The target is an aminomethyltransferase C-terminal domain-containing protein from Actinomycetota.

Target sequence: MVACQPDNGSVVPEEAAQILRSGTTEIVGRVTSSRMSPTLNRSICLAQVTKEFAAPGTSLEVLLVSGERITATVQEHHAHFDPEGVRLRG

Starting nanobody binder, numbered sequentially along the chain: QVQLQESGGGLVQPGGSLRLSCAASGLTGNYLFMSWYRQAPGKERELVATTSYESGSTQYADSVKGRFTISRDNAKNTVSLQMNSLKPEDTAVYYCNLMLVERGRLAEYWGQGTQVTVSS

The two are predicted to dock like this:
Amino acid sequence: MVACQPDNGSVVPEEAAQILRSGTTEIVGRVTSSRMSPTLNRSICLAQVTKEFAAPGTSLEVLLVSGERITATVQEHHAHFDPEGVRLRG
Amino acid sequence: QVQLQESGGGLVQPGGSLRLSCAASGLTGNYLFMSWYRQAPGKERELVATTSYESGSTQYADSVKGRFTISRDNAKNTVSLQMNSLKPEDTAVYYCNLMLVERGRLAEYWGQGTQVTVSS
Repeated sequence: MVACQPDNGSVVPEEAAQILRSGTTEIVGRVTSSRMSPTLNRSICLAQVTKEFAAPGTSLEVLLVSGERITATVQEHHAHFDPEGVRLRG
Repeated sequence: QVQLQESGGGLVQPGGSLRLSCAASGLTGNYLFMSWYRQAPGKERELVATTSYESGSTQYADSVKGRFTISRDNAKNTVSLQMNSLKPEDTAVYYCNLMLVERGRLAEYWGQGTQVTVSS
């Protein structure tokens, strides 16, 4: 499971949204959690993706219910997955 | 192969109603969204309404909220659009759209379109 951020921080994808390899129709994962972060003032997501696409900085596309694909970027996994969950705000 | 067939278009006076229907045939994949789009002459195609298979949620363009209702019959893979209080601005070709996952890939299918004309 990785953290990712939509490049358009005003968009909050639905939970279970499909994740595509950028520029393709290949499904590589799903959004597992999605919300607007009041601390970061932008959307943030957790996702399950195949290991190939889990590296921080990886560009992904998230499929919205409108049928649009938005770009999202995988974040530093260890920075967002602190076991206590309190090291990072938001 | 998935095929989409729209029906129910026509000429109607302002304030009138129409009900569009889109029948999907072909058995494949996991359906994600069934949607209606429209395109007026000289304009870009725009999303009108969509319904999500997974969440059951619906979304509408602001210009049609409160007037249009999308619904689906999962047993027949049919989506309908009830269009009430029609305005001349609603004149367009309306297209049915289906998005689904086939063999790990996103697939998108379009119908051929049905004309809706709202005129006195």

All structures and binding effects here are computed, not measured, and may be mistaken.

## Mutant 1: position 33

The edit is phenylalanine 33 to leucine, in the binder's CDR1, where the ring rests on the target's Leu63, Leu64 and Val65. Due to this edit, the predicted interaction is reinforced. Leu33 gives up Leu64 but keeps the other two, so a smaller hydrophobic side chain may fit this patch more comfortably. The edit is carried forward.

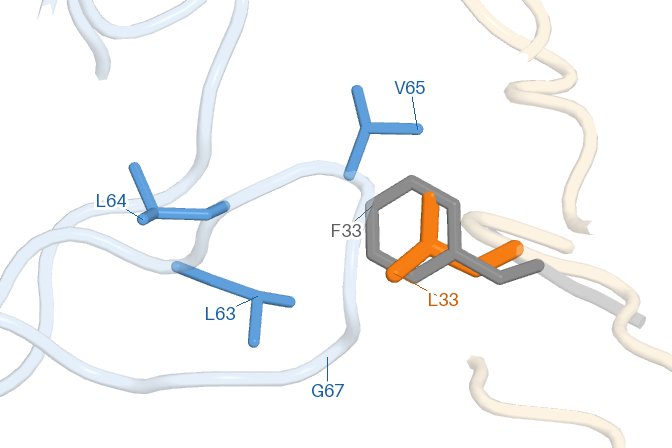
Phenylalanine 33 to leucine, with the old side chain gray, the new one orange, and target Leu63, Leu64, Val65 and Gly67 blue. The close-ups each come from a single predicted structure, whose polar contacts are dashed; the description keeps to bonds found in a majority of the models.

## Mutant 2: position 105

In CDR3 we change arginine 105 to glutamate. The arginine hydrogen-bonds to target Thr25 and lies against Thr25 and Glu26. Following the edit, modelled binding is greatly reduced, and we keep arginine. Glu105 still bonds to Thr25 and adds a bond to the Glu26 backbone, but placing a negative charge beside Glu26 probably costs more than these bonds repay.

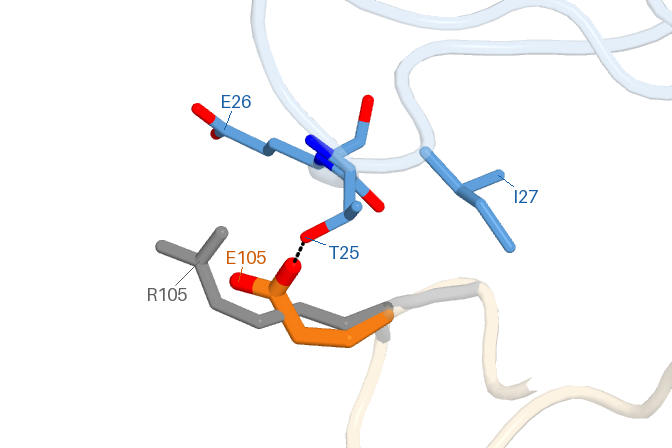
Arginine 105 to glutamate, near target Thr25, Glu26 and Ile27.

## Mutant 3: positions 50, 55 and 105

Here we combine threonine 50 to phenylalanine, serine 55 to asparagine and arginine 105 to leucine. In CDR2, Thr50 touches target Val65 and hydrogen-bonds to its backbone, while Ser55 bonds to Glu14. Arg105 meets Thr25 and Glu26. The verdict: probably a much worse binder, so we drop it. No reliable pose emerges. Each edit disturbs a hydrogen-bonding residue, and we cannot apportion the blame.

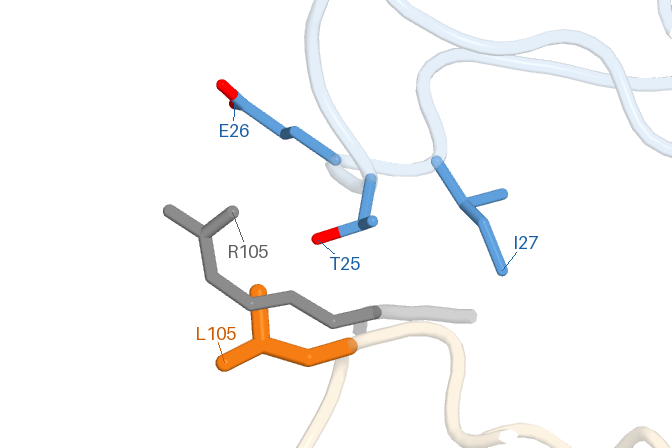
Arginine 105 to leucine near target Thr25, Glu26 and Ile27, overlaid on the earlier design's pose.

## Mutant 4: position 105

Next comes arginine 105 to aspartate, again at the contact with target Thr25 and Glu26. The mutation severely compromises predicted affinity and is discarded. The binder has no dependable placement. As with glutamate, repulsion from Glu26 is a plausible cause.

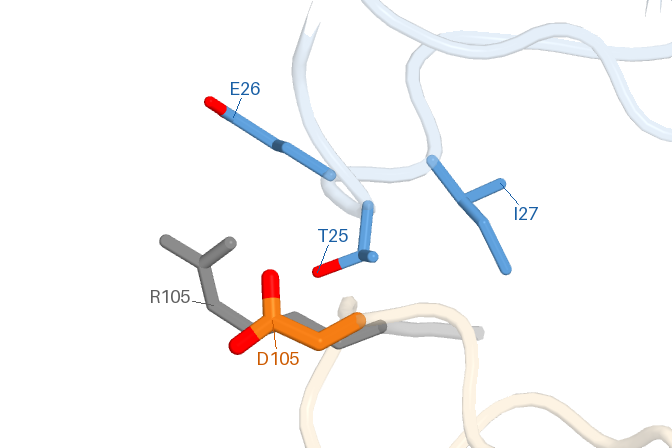
Arginine 105 to aspartate near target Thr25, Glu26 and Ile27, overlaid on the earlier design's pose.

## Mutant 5: position 52

We change serine 52 to asparagine, in CDR2, where the serine only grazes target Glu14 and Val65. Due to this edit, the modelled interaction is badly undermined, so serine stays. Asn52 grazes the same residues, while the binder's Met99 loses touch with target Gly67. These small changes do not explain so large a drop.

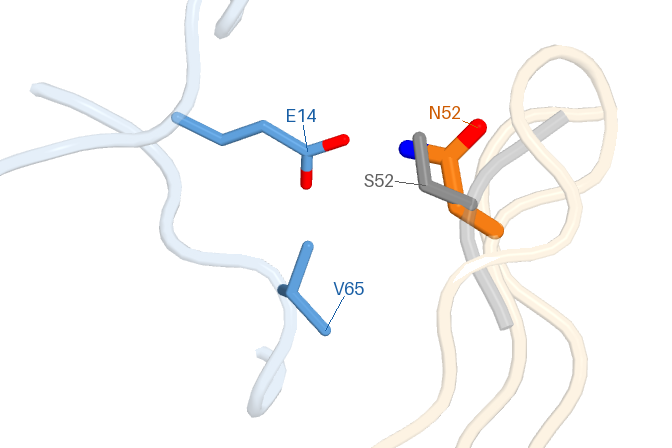
Serine 52 to asparagine, near target Glu14 and Val65.

## Mutant 6: position 54

The edit is glutamate 54 to glutamine, replacing a CDR2 residue that hydrogen-bonds to target Gln18. Following it, predicted binding is enhanced. Gln54 lies against Glu14 and bonds to the Ala16 backbone. Elsewhere, binder Val101 gains contact with Gln18, and Ser57 loses its bond to Glu14. Removing a negative charge near the acidic Glu14 and Glu15 probably helps. Gln54 joins Leu33 in the best design so far.

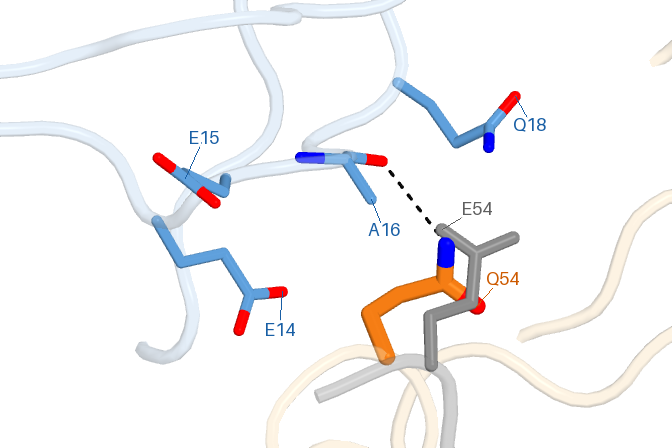
Glutamate 54 to glutamine, near target Glu14, Glu15, Ala16 and Gln18.

## Mutant 7: position 59

At the end of CDR2 we try glutamine 59 to serine. The glutamine brushes target Val65 and Ser66. Our reading: probably a worse binder, and glutamine is retained. Ser59 brushes the same pair, so the contacts offer no clear explanation.

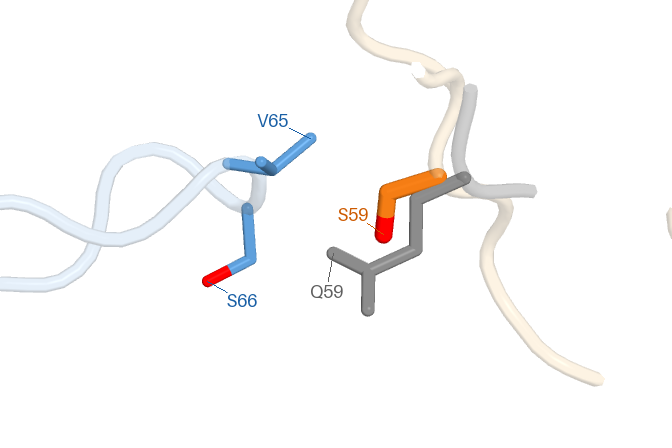
Glutamine 59 to serine, near target Val65 and Ser66.

## Mutant 8: positions 33, 52 and 106

This mutant carries leucine 33 to glutamate, serine 52 to phenylalanine and leucine 106 to phenylalanine. Leu33 covers target Leu63 and Val65, and Ser52 now bonds to Glu14 and touches Val65. In CDR3, Leu106 contacts Leu20 and Leu63 and pairs its backbone with that of Thr25. Together the edits compromise predicted affinity and are set aside.

The binder adopts a different pose. Glu33 bonds to target Thr39, Phe52 meets Thr39, Leu40 and Phe81, and Phe106 sits against Ser33, Arg35 and Ile44 through Leu46. The added charge and bulk may, in combination, fit the original site poorly.

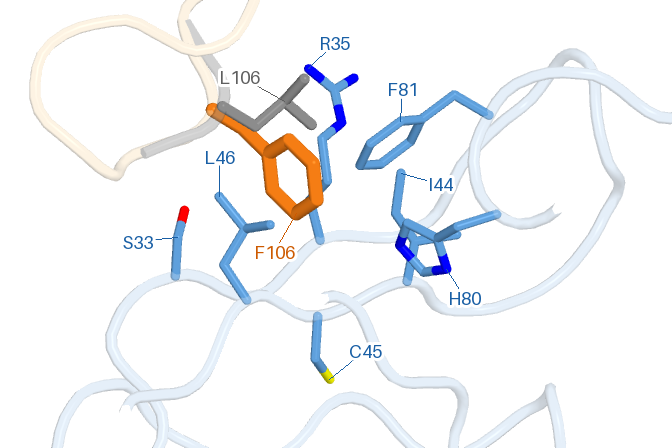
Leucine 106 to phenylalanine near target Ser33, Arg35, Ile44, Cys45, Leu46, His80 and Phe81, with the old binder overlaid on the new pose.

## Mutant 9: position 55

We test serine 55 to aspartate, where the hydroxyl bonds to target Glu14. Due to this edit, the computed interaction is sharply undermined, and we discard it. No trustworthy pose is found. Aspartate likely replaces a hydrogen bond with repulsion between carboxylates.

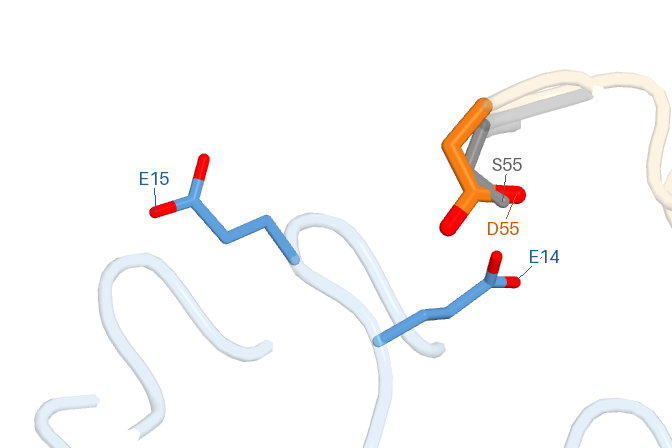
Serine 55 to aspartate near target Glu14 and Glu15, overlaid on the earlier design's pose.

## Mutant 10: positions 55, 101 and 106

The edits are serine 55 to glycine, valine 101 to asparagine and leucine 106 to valine. Ser55 bonds to target Glu14, Val101 in CDR3 touches Gln18 and Ile27, and Leu106 contacts Leu20, Leu63 and the Thr25 backbone. Following these edits, modelled binding is enhanced, and all three enter the best design so far.

Gly55 bonds to Glu14 through its backbone, and Asn101 retains only Ile27. Val106 trades Leu63 for Ile27 while keeping its other contacts. Binder Gln54 releases the Ala16 backbone, bonds to Glu14 and the Gln18 backbone, and touches Ala17. Glycine may let CDR2 settle more closely, but no single edit can be credited.

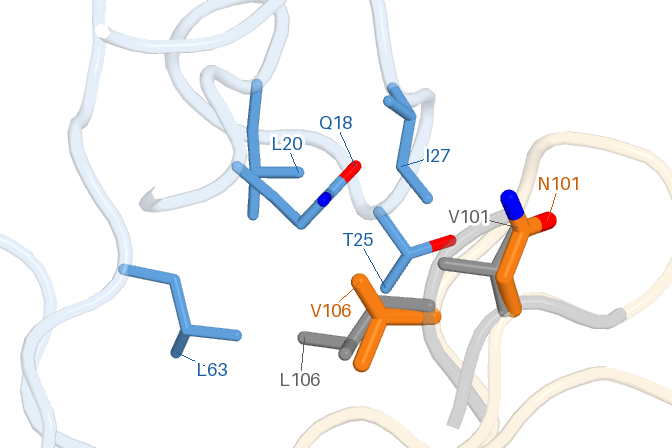
Leucine 106 to valine and valine 101 to asparagine, near target Gln18, Leu20, Thr25, Ile27 and Leu63.

## Mutant 11: positions 50, 57 and 106

We combine threonine 50 to phenylalanine, serine 57 to arginine and valine 106 to leucine. Thr50 and Ser57 both touch target Val65. Thr50 bonds to its backbone, and Ser57 bonds to Glu14 through backbone and side chain. Val106 meets Leu20, Thr25 and Ile27. The assessment: probably a far worse binder, which we leave behind. Its pose is unresolved. Leucine served at 106 earlier, so crowding in CDR2 is the likelier, though unproven, cause.

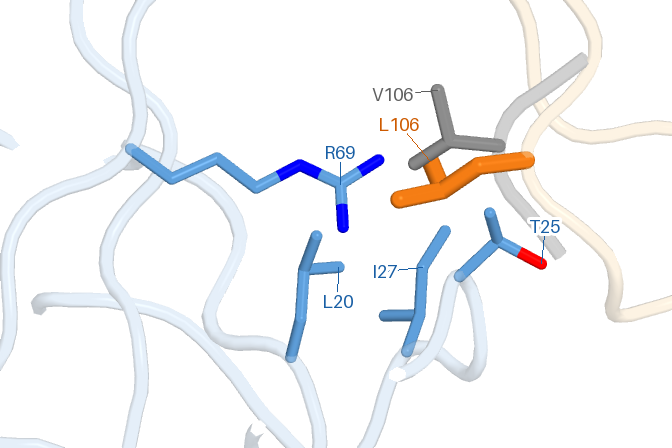
Valine 106 to leucine near target Leu20, Thr25, Ile27 and Arg69, overlaid on the earlier design's pose.

## Mutant 12: position 56

The edit is glycine 56 to serine, at a CDR2 position that scarcely reaches target Glu14. The mutation leaves predicted affinity about the same, and glycine stays. Ser56 is equally peripheral, which may explain why it matters so little.

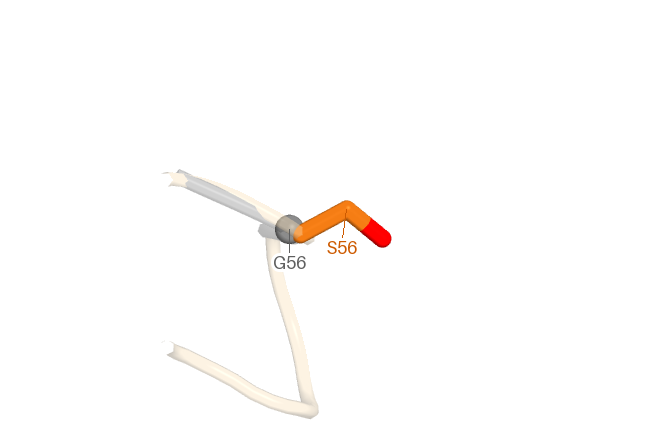
Glycine 56 to serine, with no target residue near enough to draw.

## Mutant 13: position 50

Now we try threonine 50 to lysine. The threonine rests on target Val65 and bonds to its backbone. Due to this edit, the predicted interaction is heavily undermined, so threonine remains. Lys50 touches Val65 and Ser66 without the hydrogen bond, and the binder's framework Leu47 loses Ser66. The position seems to need a short side chain able to make that bond.

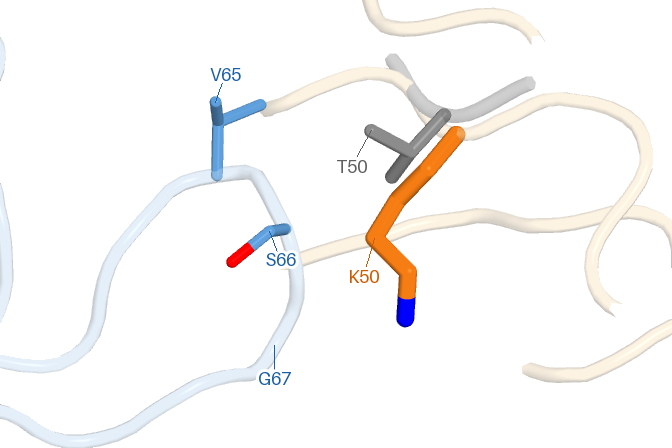
Threonine 50 to lysine, near target Val65, Ser66 and Gly67.

## Mutant 14: positions 33, 50 and 57

This mutant has leucine 33 to asparagine, threonine 50 to phenylalanine and serine 57 to phenylalanine. All three old residues touch target Val65. Leu33 also covers Leu63, Thr50 bonds to the Val65 backbone, and Ser57 bonds to Glu14. Following the edits, computed binding is greatly reduced, and none is kept.

The pose shifts. Asn33 has no lasting contact, Phe50 touches Val65 without bonding, and Phe57 lies against Glu15. Binder Leu47 and Ser52 also lose their partners. The edits probably dismantle the fit around Val65 jointly.

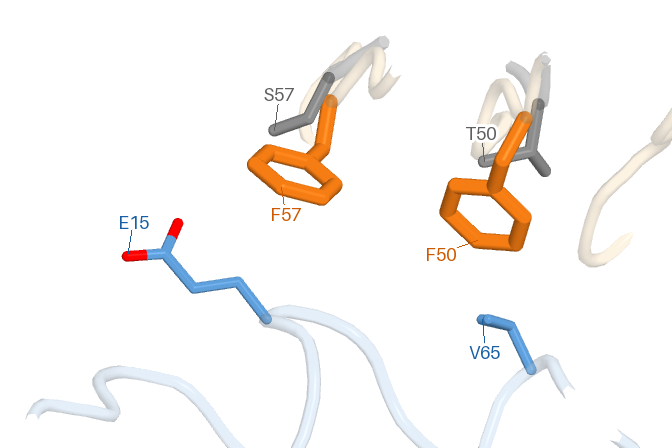
Serine 57 to phenylalanine and threonine 50 to phenylalanine near target Glu15 and Val65, with the old binder overlaid on the new pose.

## Mutant 15: position 105

We revisit arginine 105 to glutamate in the best design so far, where arginine lies against target Thr25 and Glu26. The verdict: probably a much worse binder, so arginine stays. This time no credible pose appears, again consistent with repulsion from Glu26.

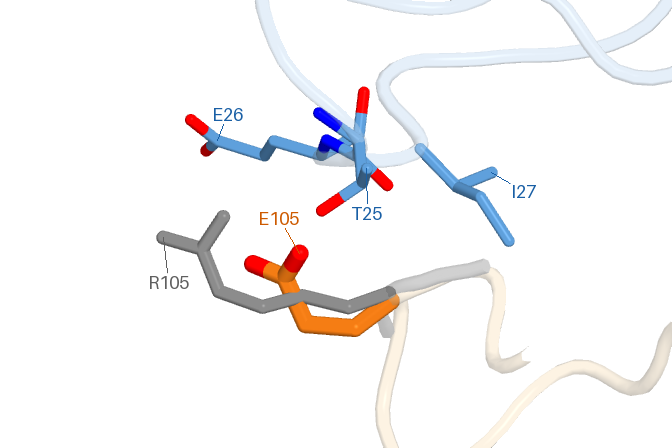
Arginine 105 to glutamate near target Thr25, Glu26 and Ile27, overlaid on the earlier design's pose.

## Mutant 16: position 33

The edit is leucine 33 to serine, at the contact with target Leu63 and Val65. The mutation compromises predicted affinity and is dropped. Ser33 makes no stable contact, and binder Gln54 loses its bond to Glu14 and its packing against Ala17 and Gln18. Serine is probably too small and polar to cover this patch.

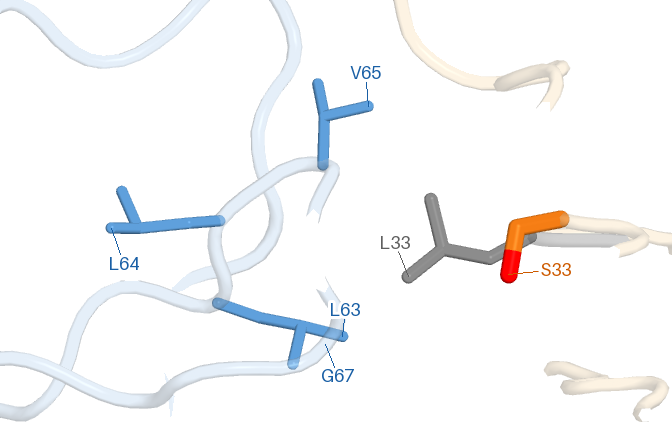
Leucine 33 to serine, near target Leu63, Leu64, Val65 and Gly67.

## What the target wants

The best design overall is mutant 10, carrying Leu33, Gln54, Gly55, Asn101 and Val106. It is predicted to bind far better than the starting nanobody, with a confidently modelled interface.

Final sequence: QVQLQESGGGLVQPGGSLRLSCAASGLTGNYLLMSWYRQAPGKERELVATTSYQGGSTQYADSVKGRFTISRDNAKNTVSLQMNSLKPEDTAVYYCNLMLNERGRVAEYWGQGTQVTVSS

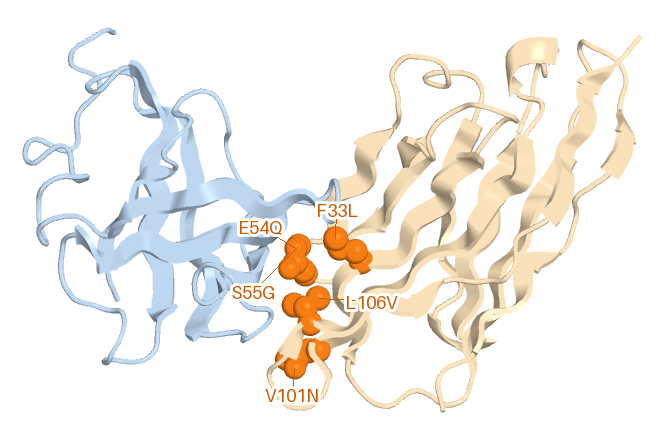
The final complex, with the target pale blue, the binder pale orange, and side chains that differ from the start as orange spheres.

Against the target's Leu63 and Val65, the predictions favor a medium-sized hydrophobic residue at binder position 33, with Met99 also covering Leu63. Beside it, they favor threonine at 50, bonded to the Val65 backbone, and glutamine over serine at 59.

Around target Glu14, they favor uncharged hydrogen-bond donors from CDR2: Ser52, Gln54, Ser57 and the backbone of Gly55. In CDR3, Gly104 and Val106 pair backbones with target Ile27 and Thr25, Val106 covers Leu20 and Ile27, and arginine at 105 suits the neighboring Glu26.

The predictions disfavor acidic side chains at binder positions 54, 55 and 105, a small polar residue at 33, and lysine at 50 or asparagine at 52. Bulky residues at 50, 52 and 57 also look risky, although the aromatic ones and Arg57 appear only in combination with other edits.